# Substitutions in an antibody Fv against a Pseudomonadota acyltransferase

The target is an acyltransferase from Pseudomonadota, possibly a single domain of it: MTDISVGEGTTIQRNVTINGDVSIGKECLLAPNIFISSTSHVHDRYAGVSIREQERRITRDDFLANYNKPILIGDDVWIGANAVIMPGVKIGSHSVVGANSVVTRDVPVGAIVVGGPAKIIKFRFGFEGV

The starting Fv, with heavy (HC) and light (LC) chains each numbered sequentially: VH: QVQLVQSGAEVVKPGASVKVSCKASGYDIIFYMMHWVRQAPGQGLEWIGSIDSLLMFENYAQKFQGRATLTVDTSISTAYMELSRLRSDDTAVYYCTRSEGPEYGGMDVWGKGTTVTVSS VL: DIVMTQTPLSLSVTPGQPASISCKSSQSLVRSNGDNLLSWYLQKPGQSPQSLIYKASNRSSGVPDRFSGSGSGTDFTLKISRVEAEDVGVYYCGQHRAWPYTFGSGTKVEIK

Predicted starting complex, target first:
């Protein structure tokens, strides 16, 4: 149930973790120590119940439907060292994710984002305003 | 207004290290990759390595791997190149130069160069 | 490593006449988006290199329109439609398609 694809010309450096359903386009650069996971823990189904016990109580189909959100990374995306990409995020082509960022929301085409949570600080030349 | 200002000439002995600075002004250094290129007397251009402070990314030509170290201090908009275990064939002019973003445009602004002379 | 071969190695030009410099790469410089990652630089006597052309055919800011770049893949050309005295120097092509970045050996342009 892991579906990981990486496009031609993409470079992935050391200690990058890619877990779950993740699509990465062409000509990307992934710097060291990046964590990308389409899955999250079951934390909100049963009040007063531990995360481990909640995960034992649901079916695999229920888990995949509700706690696995595919990640889509476009072409020509550069992701800085130690970045974390959260479940369900779509990262637009030509975007840049700064080092040590936590990407919690979609990144528009050509955007430069930094921080945890990541925020847009600039667009690459030719991508402003869209 | 965009310019790269490099530190002054250095004369060093074989086996020593040298650290060359490159101060960026007129733009925000985190949005451009910085490259280091050298030119030995009468020779062409040779790429040493590149650094991107936003990505915390660096890459070196194989012959400089383990001898060259590139850093950036973003608080003072300054890039550095340190070259260790110097030998006479490291005598050259060392340039810093930038490129737009992760991949495009080529090297659009160059420093004036820092002459490093390795002599006993 | 991508080898960059420039021809000619030197060029002596009558003022006002055209000049043409060839740069050939050992591998294609085309990205998946169609861009050719080849640049041209001029190093005037006693100066650092300066950017002339990027992405094979785009003039850098402030570069006169007598300079033009063309080519794709592995074969690239820099043309100067009418050479002026200020154009004297060594011209380099450089690729940034793949690490390590590499340059041609240079073409010295002189006025005769």
């Amino acid at each position: 149930m892991t579906d990981i694809s990486v496009g031609e010309g993409t470079t992935i450096q050391r200690n990058v973790t890619i877990n779950g359903d993740v699509s990465i386009g062409k000509e990307c650069l992934l710097a060291p120590n990046i964590f990308i996971s389409s899955t999250s823990h079951v934390h909100d189904r049963y009040a007063g119940v531990s995360i481990r016990e909640q995960e034992r109580r649901i079916t695999r189909d229920d888990f995949l439907a509700n706690y696995n959100k595919p990640i889509l990374i476009g072409d020509d995306v550069w992701i800085g060292a130690n970045a974390v990409i959260m479940p369900g995020v779509k990262i637009g082509s030509h975007s840049v994710v700064g080092a040590n960022s936590v990407v919690t929301r979609d990144v528009p085409v050509g955007a430069i984002v930094v921080g945890g949570p990541a925020k847009i600080i600039k667009f690459r030349f030719g991508f402003e305003g869209v | 207004q965009v310019q790269l200002v490099q530190s002054g000439a250095e004369v060093v002995k074989p086996g020593a290290s040298v650290k060359v600075s490159c101060k960026a002004s007129g733009y925000d250094i985190i949005f451009y990759m910085m490259h280091w290129v050298r030119q030995a007397p009468g020779q062409g251009l040779e790429w040493i390595g590149s650094i991107d402070s936003l990505l915390m990314f660096e890459n070196y030509a194989q012959k400089f791997q383990g001898r060259a170290t590139l850093t950036v201090d973003t608080s003072i908009s300054t890039a550095y190149m340190e070259l260790s275990r110097l030998r006479s064939d490291d005598t050259a002019v060392y340039y810093c130069t930038r490129s737009e973003g992760p991949e495009y445009g080529g090297m659009d602004v160059w420093g004036k160069g820092t002459t490093v002379t390795v002599s006993s | 490593d991508i080898v960059m071969t420039q021809t000619p190695l030197s060029l002596s030009v009558t003022p006002g006449q055209p000049a043409s410099i060839s740069c050939k790469s050992s591998q294609s410089l085309v990205r998946s988006n169609g861009d050719n990652l080849l640049s041209w630089y001029l190093q005037k006597p006693g100066q650092s290199p300066q950017s002339l052309i990027y992405k094979a055919s785009n003039r850098s800011s402030g570069v006169p329109d007598r300079f033009s770049g063309s080519g794709s893949g592995t074969d690239f050309t820099l043309k100067i439609s009418r050479v002026e005295a200020e154009d004297v120097g060594v011209y380099y092509c450089g690729q940034h398609r793949a690490w390590p970045y590499t340059f041609g050996s240079g073409t010295k342009v002189e006025i005769k």

Every structure here is predicted, and every binding outcome is computed from those models rather than measured.

## HC M56I, E100M, P102A and LC R97Y

In the starting design, HC M56 rests on target A99, HC E100 grazes target F125, and HC P102 lies against target W78, V96 and R124. LC R97 forms a salt bridge with target E27.

Predicted binding is greatly reduced, and the mutant cannot be placed reliably. Losing the charge pair and shrinking HC 102 may both contribute. The start remains the parent sequence, which changes only when a mutant improves on it.

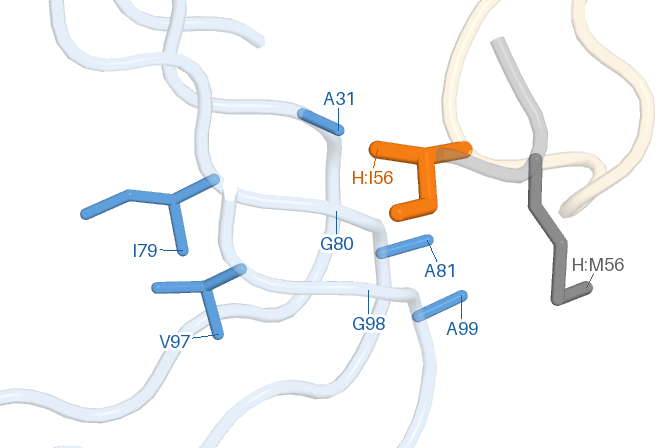
HC M56I overlaid on the parent pose near target A31, A81 and A99, with the old side chain gray, the new one orange and target residues blue. Throughout, dashed lines are the polar contacts of just the one model drawn; some don't hold up in repeat predictions, and the text doesn't count them.

## HC L54A, Y104N and LC R31G, S32T

HC L54 covers target G98 and makes a backbone hydrogen bond with A99, while HC Y104 skims target D76. LC R31 meets target E27 and pairs with D76, and LC S32 touches target K26.

Predicted binding is sharply reduced, with no dependable pose. Alanine and glycine plausibly strip away packing and a salt bridge, though their effects cannot be separated.

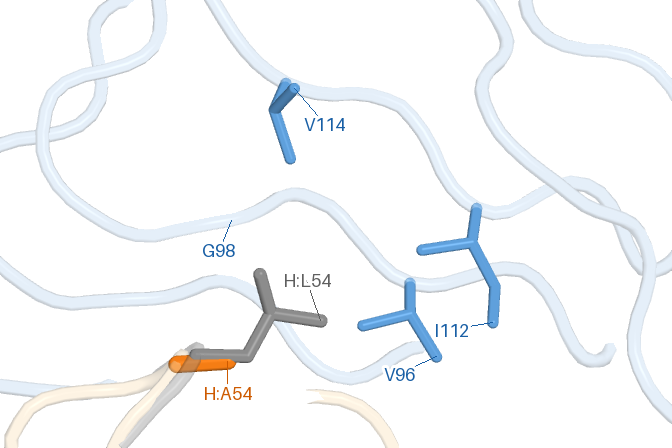
HC L54A on the parent pose, beside target V96, G98, I112 and V114.

## HC F31K, F57Y and LC R31T

HC F31 sits against target I112, I121 and K122, and HC F57 against target Q13 and L29. LC R31 supplies the salt bridge to target D76.

The result is a large reduction in predicted binding and an uncertain placement. Lysine probably suits neither the target's hydrophobic isoleucines nor its positive K122, and threonine cannot replace arginine's charge.

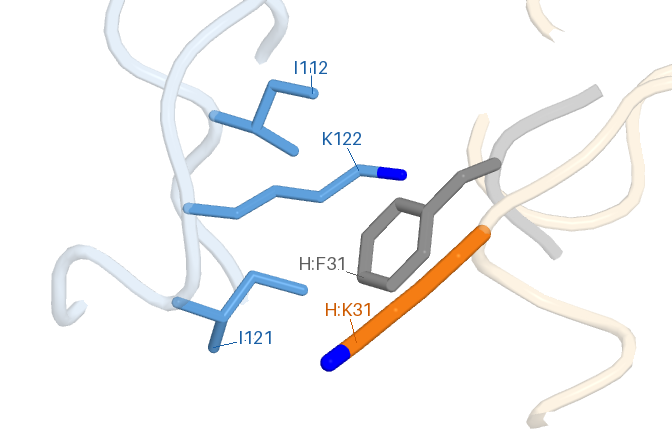
HC F31K with target I112, I121 and K122.

## HC L54N, L55V, Y104Q and LC R97K

HC L54 contacts target G98 and A99. Its neighbour HC L55 lies over target W78 and G80, bonding backbone to backbone with A81. HC Y104 brushes target D76, and LC R97 pairs with target E27.

Predicted binding is greatly reduced, and no trustworthy pose emerges. Since lysine keeps the light chain's charge, poorer packing at the two leucine positions is a reasonable suspect.

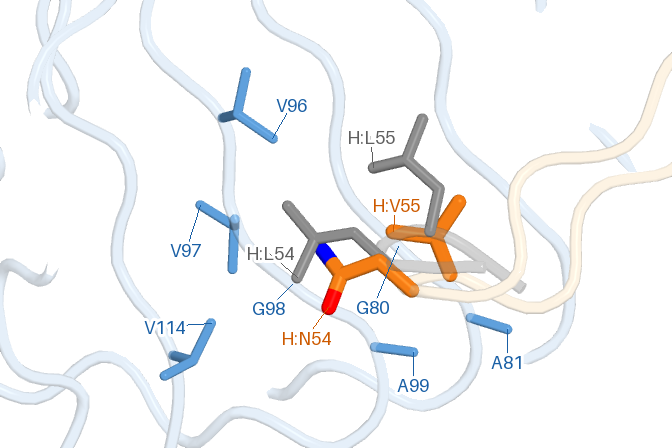
HC L55V and L54N on the parent pose, near target G80, A81, G98 and A99.

## HC L55G, F57G, E100K, E103D

HC L55 and F57 together cover target W78, G80, Q13 and L29. HC E100 grazes target F125, while HC E103 pairs with target R124 but lies near the like-charged D76.

Predicted binding is reduced, and the Fv docks differently. HC G55 has no lasting contact, HC G57 skims target F123 and F125, and HC K100 skims target V109. HC D103 touches and hydrogen-bonds to target H94, still near D76. Removing two large hydrophobic side chains may undo the original fit.

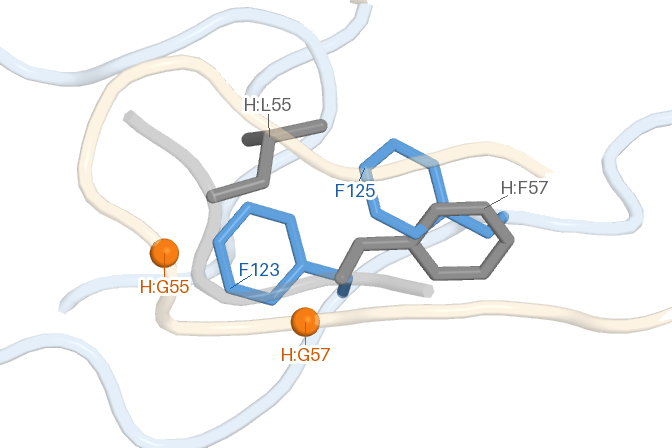
HC L55G and F57G near target F123 and F125, with the parent overlaid on the new pose.

## HC D52L, P102F, Y104K

HC D52 has no consistent partner, HC P102 contacts target W78, V96 and R124, and HC Y104 only brushes target D76.

Predicted binding is improved, and this mutant becomes the parent sequence. All three new side chains meet target W78. HC F102 keeps proline's contacts and adds a hydrogen bond from its backbone to target R124, while HC K104 forms a salt bridge with target E27. Enclosing the broad tryptophan ring with nonpolar groups probably helps, but no single substitution can take the credit.

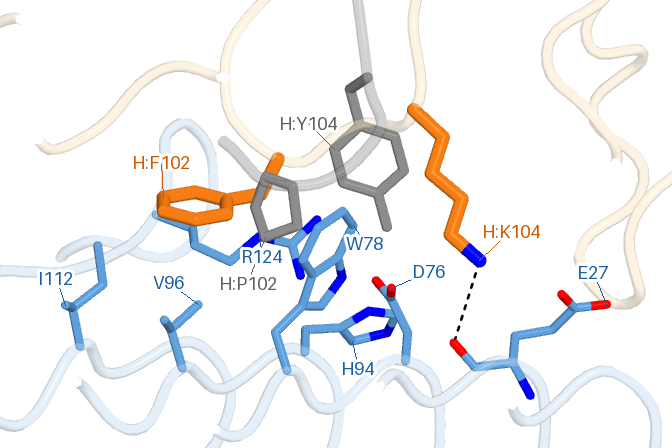
HC P102F and Y104K among target E27, D76, W78, V96 and R124.

## HC F57I, K104R and LC R31S, S32R

HC F57 touches target Q13 and L29, and HC K104 engages target E27 and W78. LC R31 and S32 both lie against target E27, with the arginine also pairing with D76.

This combination reduces predicted binding. HC I57 reaches target L29 and A31, and LC R32 gains salt bridges to target E8 and E27. However, LC S31 disengages, HC R104 keeps only faint contacts, HC M33 and L52 leave target W78, and LC R97 loses target E27. The new charge pairs apparently cannot repay these losses.

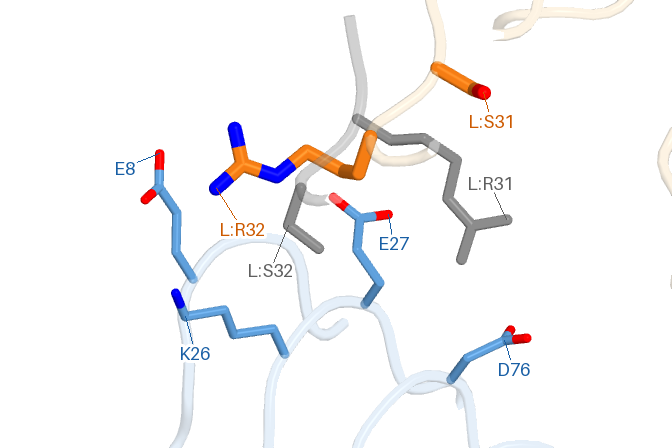
LC S32R and R31S with target E8, K26, E27 and D76.

## HC L52I, L55W, K104Y

HC L52, L55 and K104 all border target W78, and the lysine also pairs with target E27.

Predicted binding is heavily reduced, leaving the pose unresolved. Tryptophan may be too bulky for the space beside target G80, and the return to tyrosine removes a positive charge.

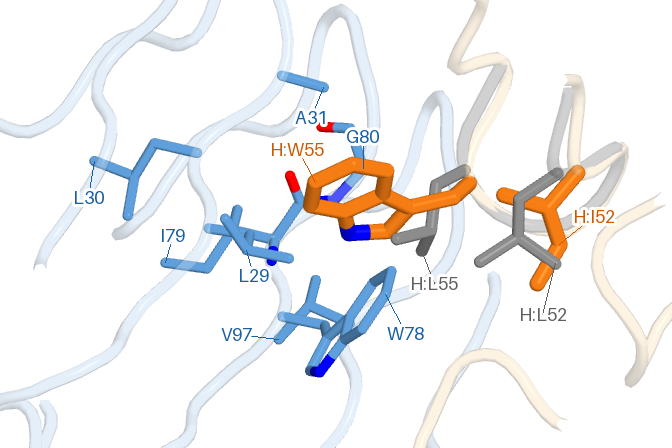
HC L55W and L52I near target L29, W78 and G80.

## HC M33T, L55P, K104R and LC R97Y

HC M33, L55 and K104 contact target W78, while HC K104 and LC R97 form salt bridges with target E27.

Predicted binding is greatly reduced, without a credible pose. Proline lacks an amide hydrogen and constrains the loop, so it could disturb the backbone bond to target A81. Losing the LC arginine may add to the cost.

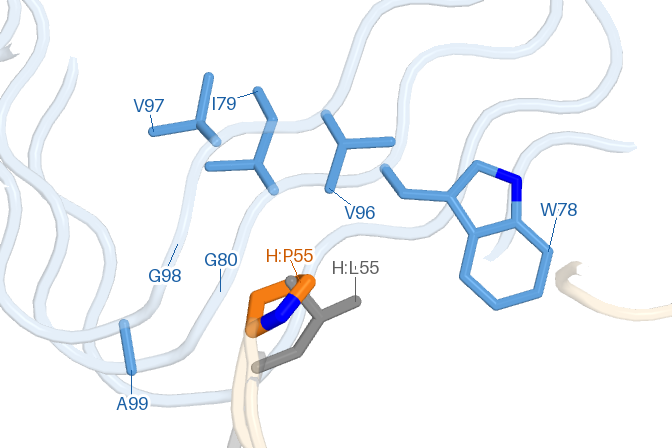
HC L55P on the parent pose, near target W78, I79 and G80.

## HC M56L, S99T and LC R31Y, N33S

HC M56 rests on target A99, and LC R31 engages target E27 and D76. Neither HC S99 nor LC N33 has a stable target contact.

Here predicted binding is improved, and all four substitutions pass into the parent sequence. HC L56 stays on target A99, while LC Y31 keeps target E27 and replaces the D76 salt bridge with a hydrogen bond. The other two remain out of contact. Such similar contacts do not readily explain the gain.

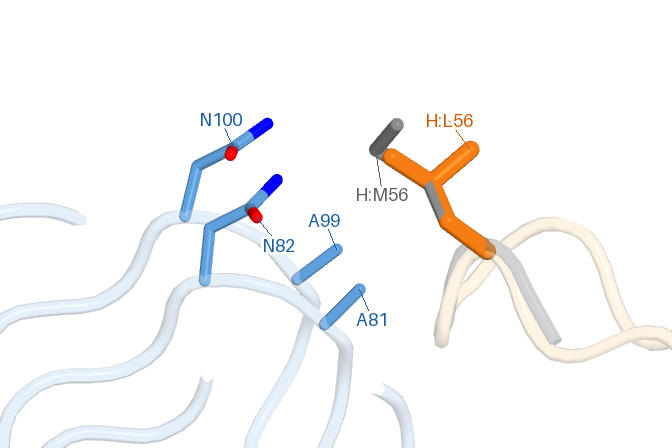
HC M56L with target A81, N82, A99 and N100.

## HC I30M, S53P, M107L

None of HC I30, S53 and M107 touches the target consistently.

Predicted binding is essentially unchanged, so the substitutions are not kept. The new residues also lack steady contacts, which probably explains the tolerance.

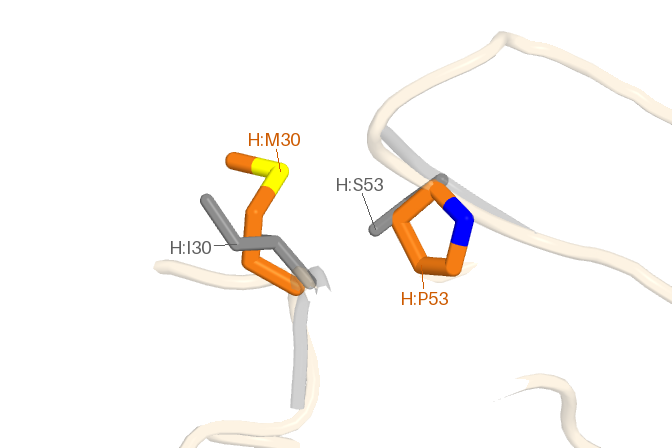
HC I30M and S53P, with no target residue near enough to draw.

## HC L52F, L54Q, E58R

HC L52 leans on target W78 and HC L54 on target G98. In the current parent sequence, the HC E58 backbone hydrogen-bonds to target Q13.

The mutant shows greatly reduced predicted binding. HC F52 still meets target W78, but HC Q54 keeps only its backbone bond to target A99, and HC R58 hardly reaches target Q13. Lost packing and the missing Q13 bond are plausible causes.

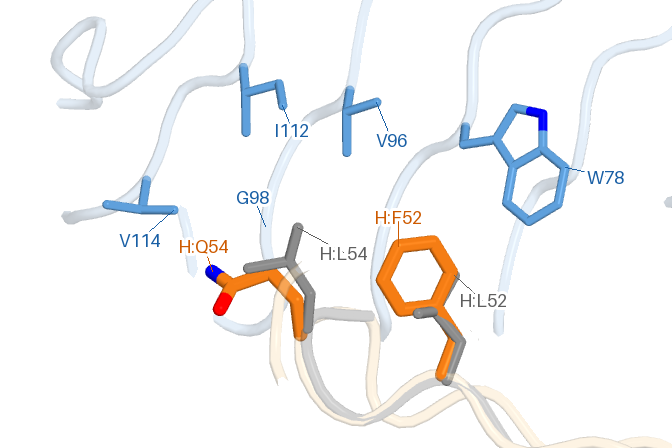
HC L54Q and L52F with target W78, V96 and G98.

## HC L55G, F57N, E58D and LC S32P

HC L55 contacts target W78, G80 and A81, and HC F57 now spans target Q13, L29 and A31. HC E58 bonds to target Q13, and LC S32 touches target E27.

Predicted binding is severely reduced, and the model finds no reliable placement. As in the earlier double-glycine mutant, removing hydrophobic bulk from HC 55 and 57 likely deprives CDR-H2 of its hold.

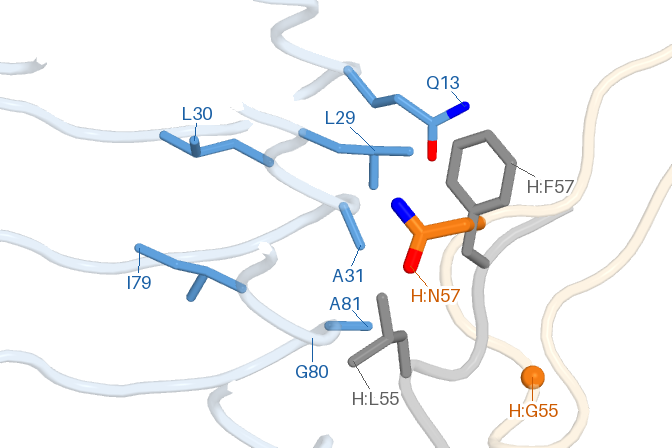
HC L55G and F57N on the parent pose, near target Q13, L29, A31 and G80.

## HC F31I, E58Q, E103Y

HC F31 covers target I112, I121 and K122, and HC E58 bonds to target Q13. HC E103 by now only grazes target R124 and F125.

Predicted binding is reduced. HC Q58 preserves the backbone bond, HC Y103 skims target R124, and HC F102 gains target I112. HC I31, however, retains just a faint contact with target K122, suggesting that this patch needs the reach of the aromatic ring.

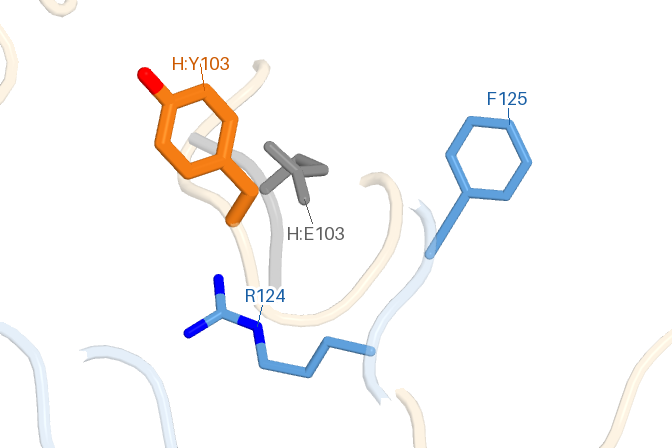
HC E103Y beside target R124 and F125.

## HC L55T, F57Y, F102E and LC Y31H

HC L55 lies over target W78 and G80, HC F57 over target Q13, L29 and A31, and HC F102 against target W78, V96 and R124. LC Y31 touches target E27 and bonds to D76.

A large reduction in predicted binding follows, although HC T55 and Y57 preserve their contacts and HC L54 gains target V96. HC E102 touches target R124 and bonds to the F125 backbone, but leaves W78 and V96. LC H31 loses the bond to target D76. A carboxylate probably fits poorly where phenylalanine covers nonpolar surface.

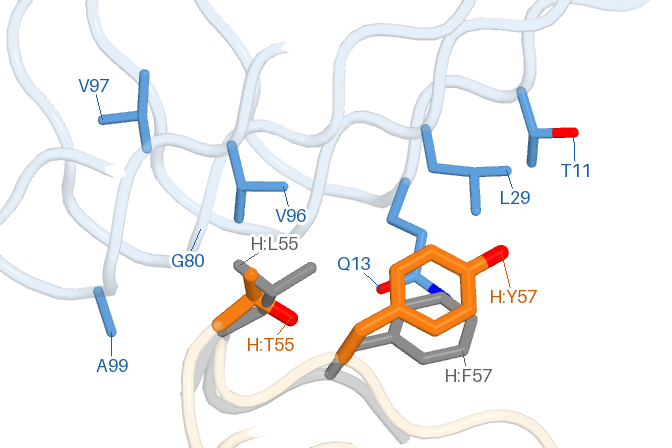
HC L55T and F57Y near target Q13, L29, G80 and V96.

## HC F31V, M33T, L52M and LC Y31F

HC F31 occupies the patch around target I112, HC M33 and L52 flank target W78, and LC Y31 bonds to target D76.

Together the substitutions reduce predicted binding. HC V31 merely brushes target K122, and HC T33 loses contact. LC F31 lies against target E27 and D76 but has no hydroxyl to bond with, and HC E58 loses its bond to target Q13. New contacts from HC M52 to target L29 and HC F57 to target P32 seem insufficient to compensate.

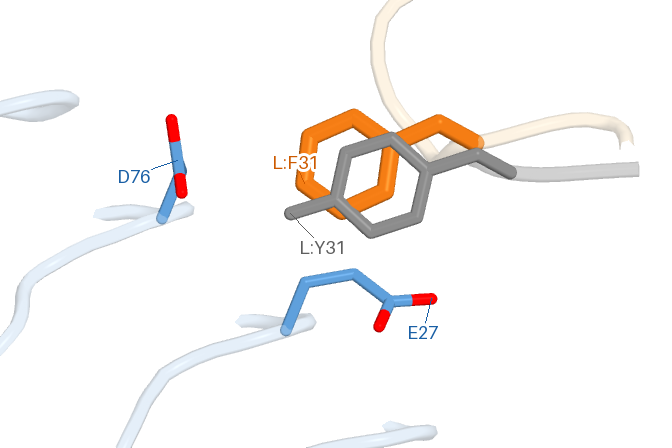
LC Y31F with target E27 and D76.

## HC L52F, L54I, K104L

HC L52 contacts target W78 and HC L54 covers target G98. At this stage HC K104 only skims target D76 and W78.

Predicted binding is reduced. HC F52 and L104 both rest on target W78, while HC I54 keeps its backbone bond to target A99 but loses G98. Leucine's shape may matter at HC 54, though both mutants showing this loss also carry HC L52F, which could share the blame.

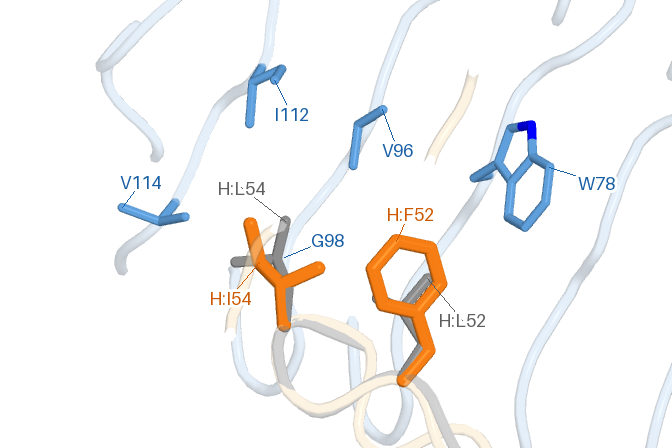
HC L54I and L52F near target W78, V96, G98 and V114.

## The resulting design and what the target wants

The best design combines HC D52L, M56L, S99T, P102F and Y104K with LC R31Y and N33S: VH: QVQLVQSGAEVVKPGASVKVSCKASGYDIIFYMMHWVRQAPGQGLEWIGSILSLLLFENYAQKFQGRATLTVDTSISTAYMELSRLRSDDTAVYYCTRTEGFEKGGMDVWGKGTTVTVSS VL: DIVMTQTPLSLSVTPGQPASISCKSSQSLVYSSGDNLLSWYLQKPGQSPQSLIYKASNRSSGVPDRFSGSGSGTDFTLKISRVEAEDVGVYYCGQHRAWPYTFGSGTKVEIK

Its predicted binding is greatly improved over the start, and its interface is modelled with moderate confidence.

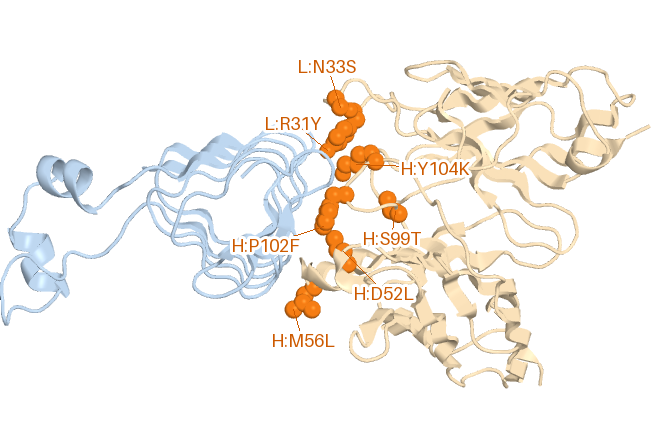
The final complex, with the target pale blue, the binder pale orange and side chains differing from the start as orange spheres.

The predictions favor a hydrophobic collar around target W78, built from HC M33, L52, L55 and F102. They also favor aromatic rings at HC 31, against target I112 and I121, and at HC 57, against target Q13, L29 and A31. Leucines at HC 54 to 56 suit the target's small glycines and alanines, where backbones come close enough to hydrogen-bond. The acidic edge of the target, E27 and D76, is served by a positive side chain at LC 97 and a hydrogen-bond donor such as tyrosine at LC 31.

Because substitutions come in groups, these preferences are inferences. The predictions argue against putting charge at HC 31 or 102, shrinking the hydrophobic anchors, placing glycine, proline or tryptophan at HC 55, and trading contact with target W78 for extra salt bridges.